# Shaping a minibinder against a helical face of bacteriohemerythrin

The binder covers a largely helical face of bacteriohemerythrin from Alphaproteobacteria. Charged side chains lie at one end of this surface, an aromatic cluster occupies the middle, and aliphatic and neutral polar residues line the far end.

Target sequence: MAELIVWQESYSVGVPELDSQHKGLIDLINRLSREPANSDLMGWIFAELEAYTKDHFATEEALLKRAGYPDLKTHRREHAAFERWLSAVRQTYAVGVASPSMLSESVNAFLRDWLVRHILGSDMAYKEILSPAPAG

Starting binder, 79 residues: SKSSRVFRELKELIRKFMKGEIDEEEFIDEVIELMRNNPDFFYYLYYVFKDLGEEDEDEEDVEEAYRAIIKAIRRAKNQ

This is the structural model for those sequences.
């Protein structure tokens, strides 16, 4: 259980499309956590995660741009750092580096921690501009 | 995390490379050494790139450093 992310309503950013994509990212990260470290599937799962992440970030940034989110540049930089990191990790698995279980555990723990912190911090900061409270 | 020896060493290596103070081959060798000696290398890699982006470093210089790190990863082998 501590090795998986379980969706909580406190993770909602109030935008159904983005919440759905965050759940998709959670599912992919959880799949990595359950996969044996030396599995032939690791490269494929990382490739899916990388593609899903890129599409999700593009969607999120487009919504933020249209809404005039003032911290968009900072938000994009956090996304770019994660994309670069994820690409570097995928390259490690793609070139067949013998990966001890410690490396896999370290990577999986980072992924889980990063996503939850990104949602609750950086993504939550845009909640008010993308999901204004109903009048009342 | 910014106080970590790995964070500081990796960031300094990248800064030296971007300034031309070390060439690509020396940069790659140093990154391989750092990666092999530190199981938490990938954790700090994220924060170094995030920090460089926040400092408004030349995006092309950061990209070149990133590509050299990829070369280091590809070159790294069990000893």
């Amino acid at each position: 259980m501590a090795e998986l992310i379980v969706w909580q309503e406190s993770y909602s950013v109030g935008v159904p499309e983005l919440d759905s994509q965050h759940k998709g990212l959670i599912d992919l990260i959880n799949r990595l956590s359950r996969e044996p470290a030396n599995s032939d599937l690791m490269g494929w799962i990382f490739a899916e995660l990388e593609a899903y992440t890129k599409d999700h970030f593009a969607t999120e940034e487009a919504l933020l741009k249209r809404a005039g989110y003032p911290d968009l540049k900072t938000h994009r930089r956090e996304h770019a750092a994660f994309e670069r990191w994820l690409s570097a990790v995928r390259q490690t698995y793609a070139v067949g580096v013998a990966s001890p279980s410690m490396l896999s555990e370290s990577v999986n723990a980072f992924l889980r921690d990063w996503l939850v912190r990104h949602i609750l911090g950086s993504d939550m900061a845009y909640k008010e501009i993308l999901s204004p409270a109903p009048a009342g | 995390s910014k106080s970590s020896r790995v964070f500081r060493e990796l960031k300094e290596l990248i800064r030296k490379f971007m300034k031309g103070e070390i060439d690509e081959e020396e940069f790659i060798d140093e990154v391989i050494e750092l990666m092999r000696n530190n199981p938490d290398f990938f954790y700090y890699l994220y924060y170094v790139f995030k920090d460089l982006g926040e400092e408004d470093e030349d995006e092309e210089d950061v990209e070149e450093a990133y590509r050299a790190i990829i070369k280091a990863i590809r070159r790294a082998k069990n000893q």

All structures here are computed, and every verdict on binding is a prediction, not a measurement. The binder meets the target mainly through its third and fourth helices. Each mutant is built on, and compared with, the best design so far, called the template. Replacements always refer to the binder.

## Phe42Leu/Leu45Ala/Tyr66Leu/Arg74Glu

The predicted effect of this mutant is to reduce binding. It yields no reliable model of the complex. In the template, Phe42 touches target Val89 and Leu103, Leu45 grazes the surface, and Tyr66 and Arg74 hydrogen-bond to target Ser87 and Gln91. Losing these bonds may matter, but no single replacement can be blamed.

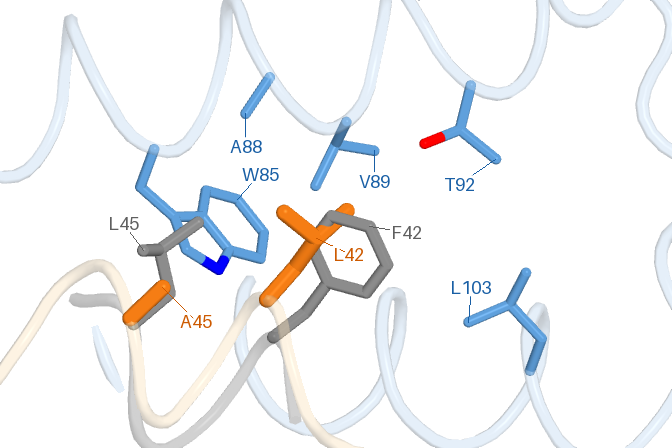
Phe42Leu and Leu45Ala overlaid on the template's pose near target Trp85, Ala88 and Val89, with old side chains gray, new ones orange and target residues blue. The close-ups each come from a single predicted structure, whose polar contacts are dashed; the text follows the consensus of the predictions, so the two can differ.

## Phe42Lys/Tyr46Trp/Glu63Pro/Ile73Leu

Compared with the template, this combination is predicted to reduce affinity greatly. Its placement is uncertain. Lys42 brings charge to a hydrophobic patch, and Trp46 adds bulk where tyrosine fitted among target Phe82, Trp85, Phe110 and Trp114. Proline removes the salt bridge from Glu63 to target Arg84 and may distort helix 4.

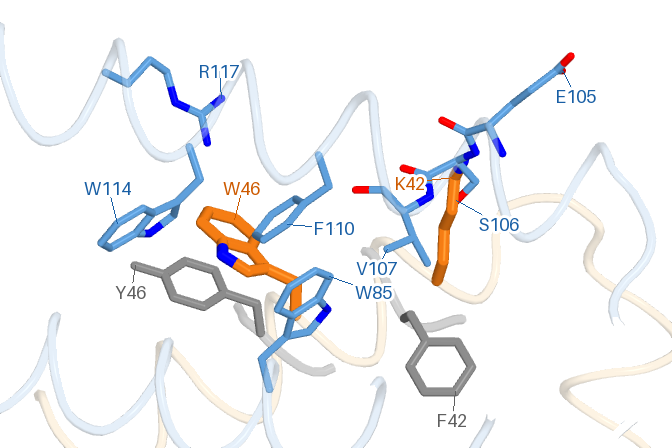
Tyr46Trp and Phe42Lys overlaid on the template's pose near target Trp85, Phe110 and Trp114.

## Phe42Leu/Gly53Glu

This mutant is expected to associate with the target more readily than the template. Leu42 keeps its backbone hydrogen bond to target Trp85 and trades Leu103 for Ala88 and Thr92. Glu53 retains glycine's backbone bond to target Arg77 and adds a salt bridge to Arg84, so an acid plausibly suits this basic patch. Both replacements enter the template.

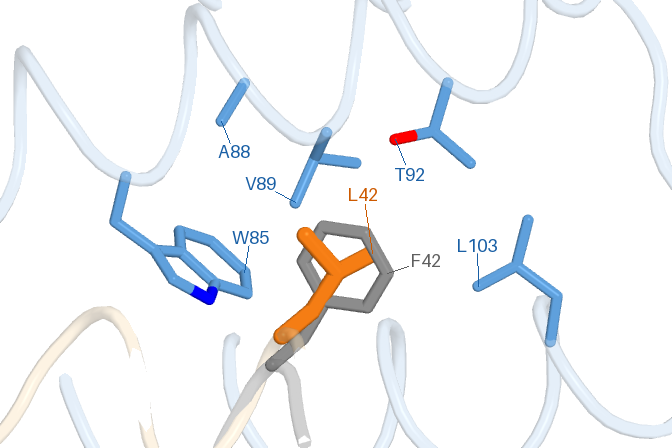
Phe42Leu beside target Trp85, Ala88, Val89, Thr92 and Leu103.

## Leu42Phe/Glu63Asp

It would seem that this pair leaves predicted affinity lower. The restored Phe42 regains target Leu103 while keeping leucine's contacts, and the shorter Asp63 still pairs with target Arg84. The contacts offer no clear explanation, and the template stands.

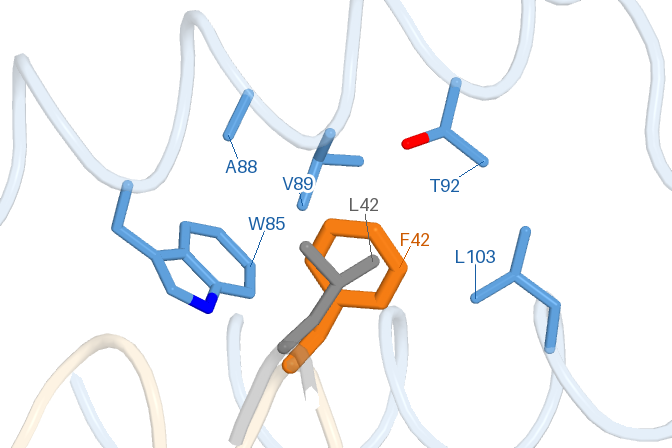
Leu42Phe among target Trp85, Val89, Thr92 and Leu103.

## Tyr46Glu/Glu63Ala/Lys77Glu

These replacements sharply reduce predicted binding. No dependable pose emerges. Glu46 puts a charge where a ring filled the target's aromatic cluster, Ala63 cannot pair with target Arg84, and Glu77 cannot donate lysine's hydrogen bond to the backbone of target Val95. Any of these could contribute.

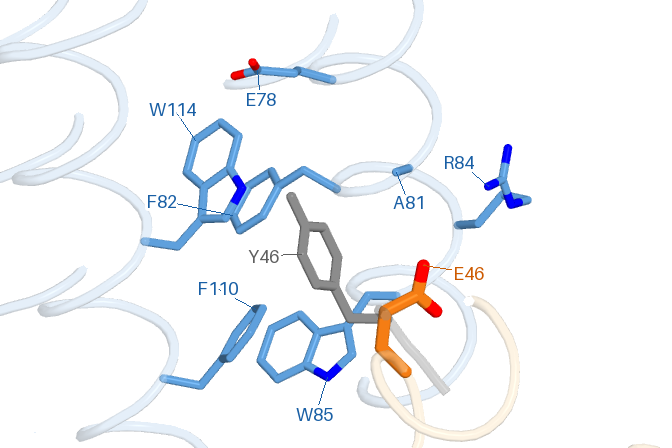
Tyr46Glu with target Phe82, Trp85, Phe110 and Trp114.

## Phe17Tyr/Tyr47Phe/Lys50Tyr/Asn78Ser

This mutant is predicted to enhance affinity and becomes the template. Lys50 touched only target Glu78, whereas Tyr50 spreads across Arg77, Glu78 and Ala81, suggesting that a broad ring suits their aliphatic portions. Phe47 only brushes target Phe110, and positions 17 and 78 make no lasting contact. Binder Tyr66 also gains hydrogen bonds to the target backbone, so the credit cannot be apportioned.

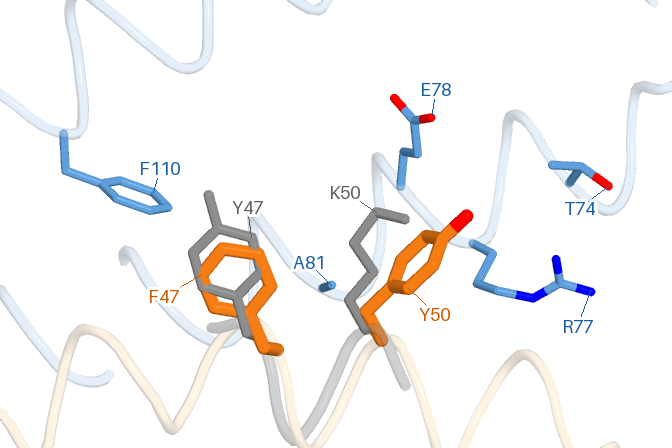
Lys50Tyr and Tyr47Phe near target Arg77, Glu78, Ala81 and Phe110.

## Ile73Asn/Lys77Gln

In the model, this mutant associates far less readily than the template. Ile73 lay against target Ala88, Gln91 and Thr92, but Asn73 keeps only Thr92, to which it hydrogen-bonds. Gln77 also meets Thr92, and binder Tyr66 loses its bonds to target Arg84 and Ser87. One new polar bond apparently does not repay the lost hydrophobic cover.

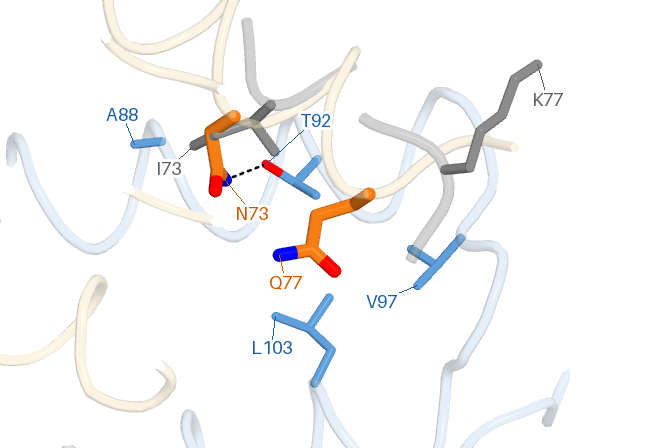
Ile73Asn and Lys77Gln near target Ala88 and Thr92, with the template overlaid on the new pose.

## Leu42Val/Leu45Val/Tyr46Val/Glu54Trp

These replacements appear to leave predicted affinity much lower. The complex cannot be modelled with confidence. Valine is too short to reproduce the reach of Tyr46 into the target's aromatic cluster, and three β-branched residues may destabilize helix 3. Trp54 also removes an acid that lay against target Arg77.

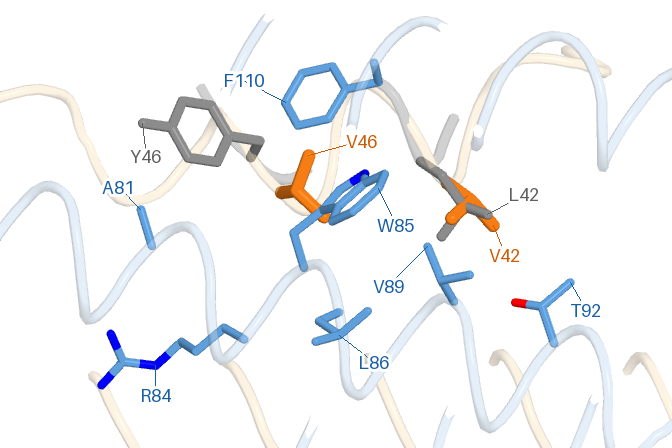
Tyr46Val and Leu42Val overlaid on the template's pose near target Trp85, Val89 and Phe110.

## Tyr44Asn/Glu59Ser/Tyr66Val/Ile70Lys

The computed effect of this set is to improve binding, and it is carried forward. Val66 gives up tyrosine's hydrogen bonds but still touches target Arg84. Lys70 takes over the bond to target Ser87, while its long aliphatic chain preserves isoleucine's contacts with Ala88 and Gln91. Binder Leu45 and Phe49 now meet target Trp85, perhaps because the smaller Val66 allows closer seating. Positions 44 and 59 have no stable target contact.

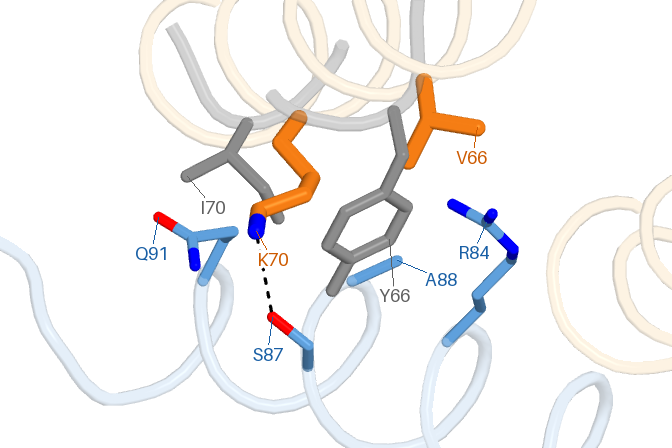
Ile70Lys and Tyr66Val with target Arg84, Ser87, Ala88 and Gln91.

## Phe49Asn/Glu63Leu

This pair is predicted to weaken affinity greatly. Asn49 keeps target Ala81 and Arg84 but loses Trp85 and Ala88, and Leu63 forfeits the salt bridge to Arg84. Binder Asp58 picks up that arginine, seemingly without making up for the lost ring and acid.

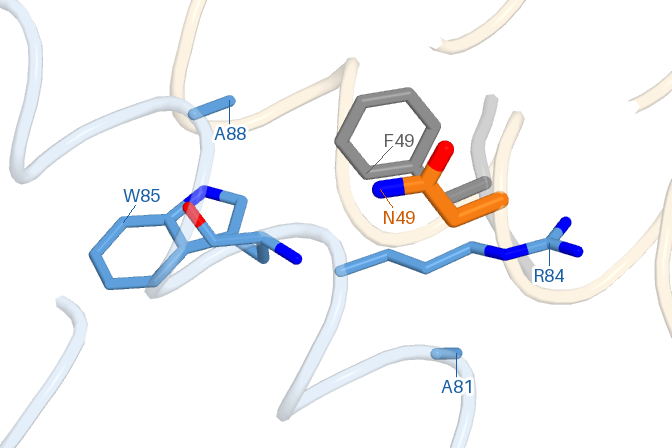
Phe49Asn beside target Ala81, Arg84, Trp85 and Ala88.

## Glu53Ala/Asp56Ile/Arg74Leu

This mutant is expected to associate much less readily than the template. Ala53 trades a salt bridge to target Arg84 for a backbone hydrogen bond, and Ile56, in a loop, hardly reaches that arginine. Leu74 touches target Val95 but loses the hydrogen bond to Gln91. The two lost side-chain interactions are likely costs.

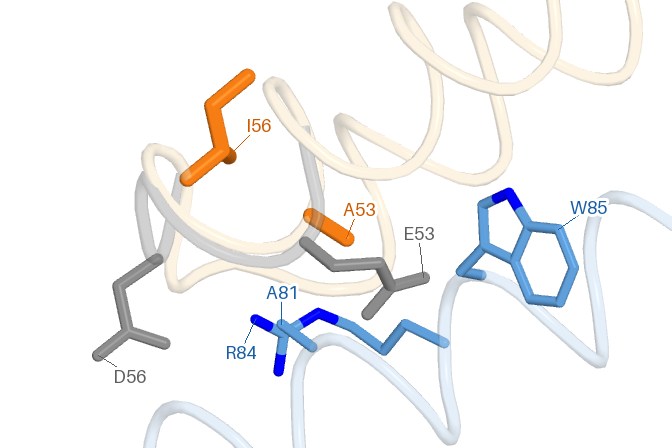
Glu53Ala and Asp56Ile near target Ala81, Arg84 and Trp85, with the template overlaid on the new pose.

## Leu42Lys/Tyr46Phe

Predicted affinity would seem to be far lower with this pair. No trustworthy pose is found. Phe46 keeps the ring but lacks the hydroxyl that bonded to target Trp114, while Lys42 again places charge by a hydrophobic patch. Their separate effects remain unknown.

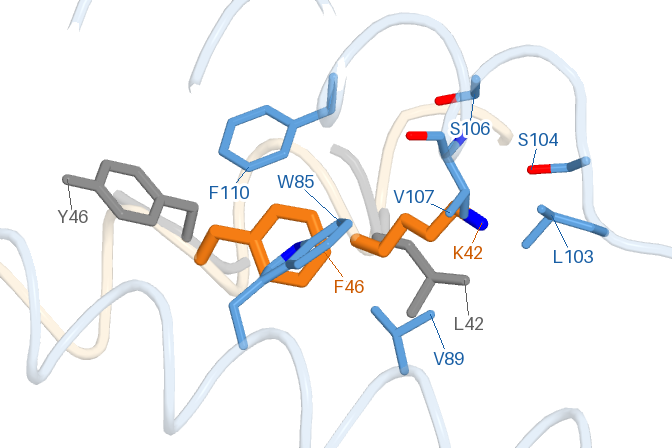
Tyr46Phe and Leu42Lys overlaid on the template's pose near target Trp85, Val89, Leu103 and Phe110.

## Phe49Met/Glu53Val/Arg74Met

The modelled effect here is to reduce binding. Met49 loses target Trp85 and Ala88, Val53 stays against Arg77 and Ala80 without bridging to Arg84, and Met74 touches Gln91 without a hydrogen bond. Hydrophobic contact alone seems a poor substitute, even though binder Asp51 gains a salt bridge to target Arg77.

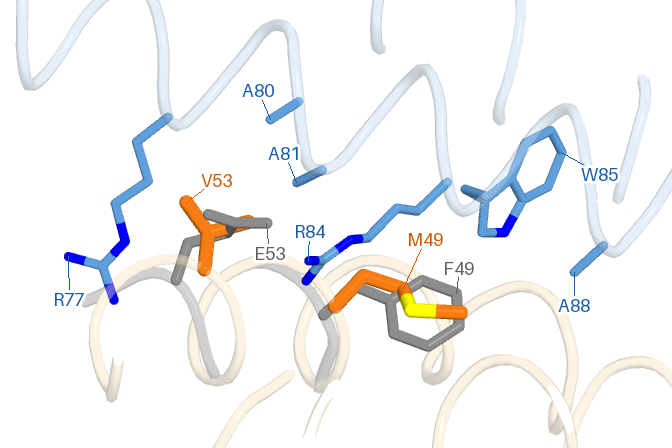
Glu53Val and Phe49Met with target Arg77, Ala80, Arg84 and Trp85.

## Asp23Ser/Asp56Gly/Lys77Ala

This mutant is predicted to enhance affinity and supplies the new template. Ala77 keeps target Val95 but gives up lysine's contact and hydrogen bond with Thr92, which binder Ile73 now touches. Binder Leu42 and Val62 gain target Val89 and Arg84, respectively, while a few other contacts lapse. Positions 23 and 56 lie in loops with no persistent target contact, and the gain has no obvious structural cause.

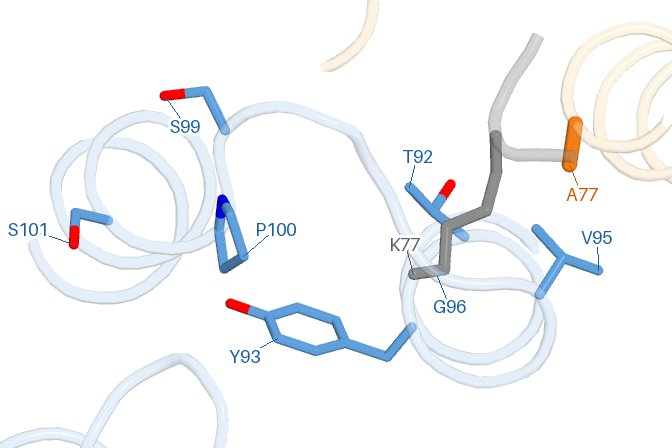
Lys77Ala near target Thr92, Val95 and Gly96.

## Leu42Tyr/Tyr43Trp/Tyr46Asp/Lys70His

This mutant is predicted to associate about as readily as the template, which is retained. Asp46 loses target Trp114 but hydrogen-bonds to the backbone of Phe82. Tyr42 adds target Leu103 and a bond to Thr92, Trp43 extends from Phe110 to Ala109 and Asp113, and His70 keeps the Ser87 bond. The larger neighbouring rings may compensate for the missing tyrosine at position 46.

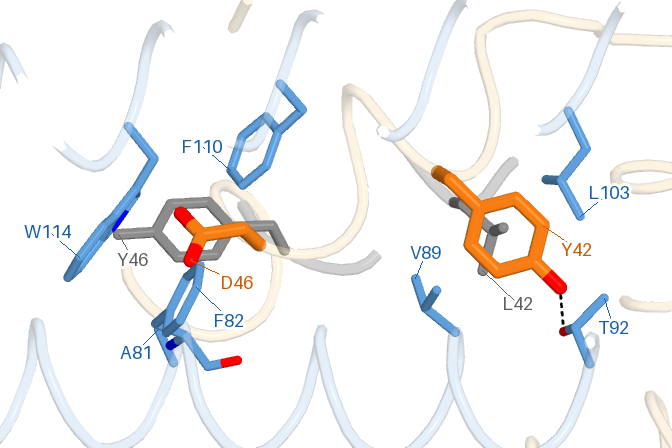
Tyr46Asp and Leu42Tyr with target Phe82, Thr92, Leu103, Phe110 and Trp114.

## Tyr46Met/Tyr50Trp/Lys70His/Ile73Met

It would seem that this set leaves predicted affinity much lower. Met46 and Trp50 touch the same target residues as the tyrosines did, but the hydrogen bond to Trp114 disappears. His70 this time makes no bond to target Ser87, and both it and Met73 lose Gln91. Similar coverage with fewer polar bonds appears insufficient.

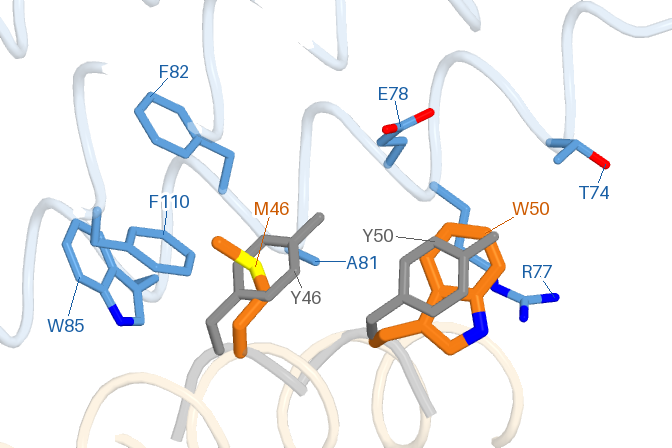
Tyr46Met and Tyr50Trp near target Arg77, Glu78, Phe82, Trp85 and Phe110.

## Tyr50Phe/Arg74Glu

This pair greatly reduces predicted binding. Phe50 preserves the contacts with target Arg77, Glu78 and Ala81. Glu74, however, loses the hydrogen bond to target Gln91 and the contact with Val95, from which binder Ala77 also withdraws. This points toward position 74, although a role for the Tyr50 hydroxyl cannot be excluded.

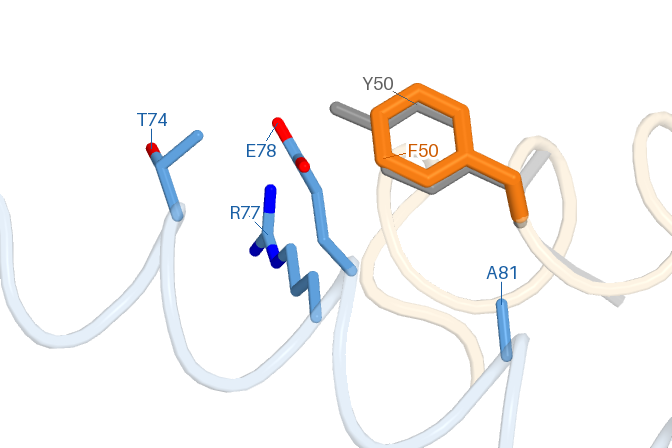
Tyr50Phe with target Thr74, Arg77, Glu78 and Ala81.

## Phe49Leu/Val62Ile/Lys70Leu

Relative to the template, this mutant is predicted to lose much of its affinity. Leu49 no longer reaches target Ala81, and Leu70 keeps Ala88 and Gln91 but cannot hydrogen-bond to Ser87. Ile62 meets target Arg84 as valine did, making the other two replacements the likelier causes.

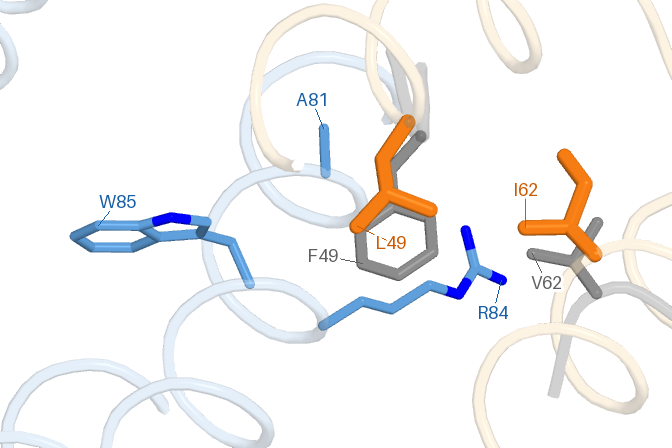
Phe49Leu and Val62Ile beside target Ala81, Arg84 and Trp85.

## Phe49Lys/Tyr50Ile/Glu53Trp/Glu63Trp

This mutant is expected to associate far less readily than the template. Its position on the target is unresolved. It removes two interfacial rings and both acids that paired with target Arg84, and places a lysine beside that arginine, probably spoiling both shape and charge complementarity.

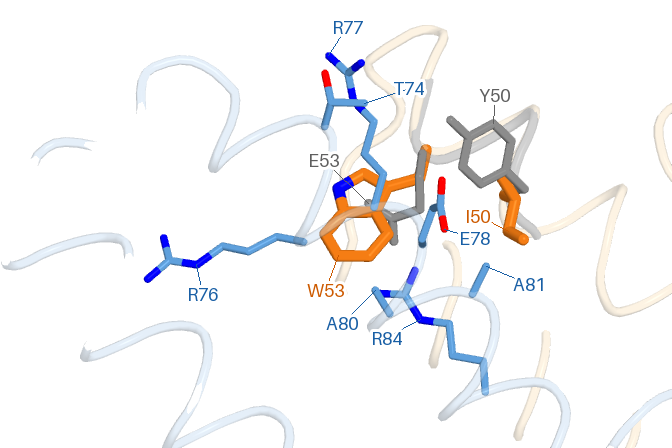
Tyr50Ile and Glu53Trp overlaid on the template's pose near target Arg77, Glu78, Ala81 and Arg84.

## The resulting design and what the target favors

The best design is the template established by Asp23Ser/Asp56Gly/Lys77Ala. It also carries Phe42Leu/Gly53Glu, Phe17Tyr/Tyr47Phe/Lys50Tyr/Asn78Ser and Tyr44Asn/Glu59Ser/Tyr66Val/Ile70Lys. Its interface is modelled with confidence, and it is predicted to bind far better than the starting design.

Final sequence: SKSSRVFRELKELIRKYMKGEISEEEFIDEVIELMRNNPDFLYNLYFVFYDLEEEGEDSEDVEEAVRAIKKAIRRAASQ

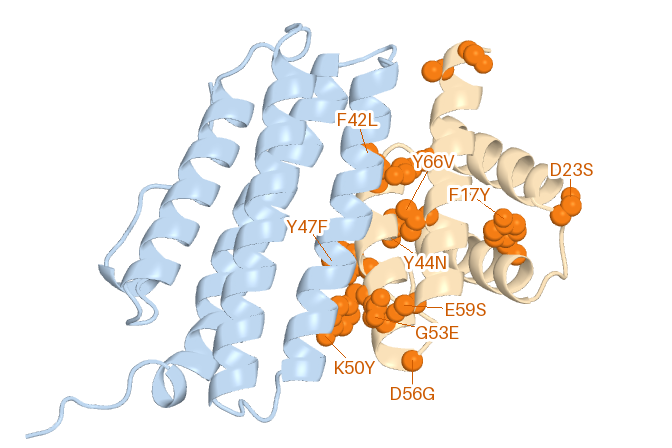
The final complex, with the target pale blue, the binder pale orange and side chains that differ from the start as orange spheres.

Because replacements were made in groups, the preferences at individual positions are inferences. On binder helix 3, the predictions favor rings around the target's aromatic cluster. Tyr46 sits among target Phe82, Trp85, Phe110 and Trp114, Tyr43 and Phe47 meet Phe110, Phe49 covers Ala81 and Trp85, and Tyr50 spans Arg77 and Glu78. Position 42 suits an uncharged, fairly large side chain such as leucine, next to target Val89.

Around this core, the predictions favor acids at binder positions 53 and 63 to pair with target Arg84, with valines at 62 and 66 lying against it. Further along helix 4, long hydrogen-bond donors, Lys70 and Arg74, suit target Ser87 and Gln91. Hydrophobic Ile73 covers target Ala88 and Thr92, and a small residue suffices at binder position 77.

The predictions discourage lysine at binder position 42, a nonaromatic residue at 49, a small polar one at 73, and an acid at 74. They also disfavor exchanging the polar side chains at 53, 63, 70 and 74 for hydrophobic ones. Tyr46 is best kept, since predicted affinity survives its loss only in the mutant that also places larger rings at 42 and 43.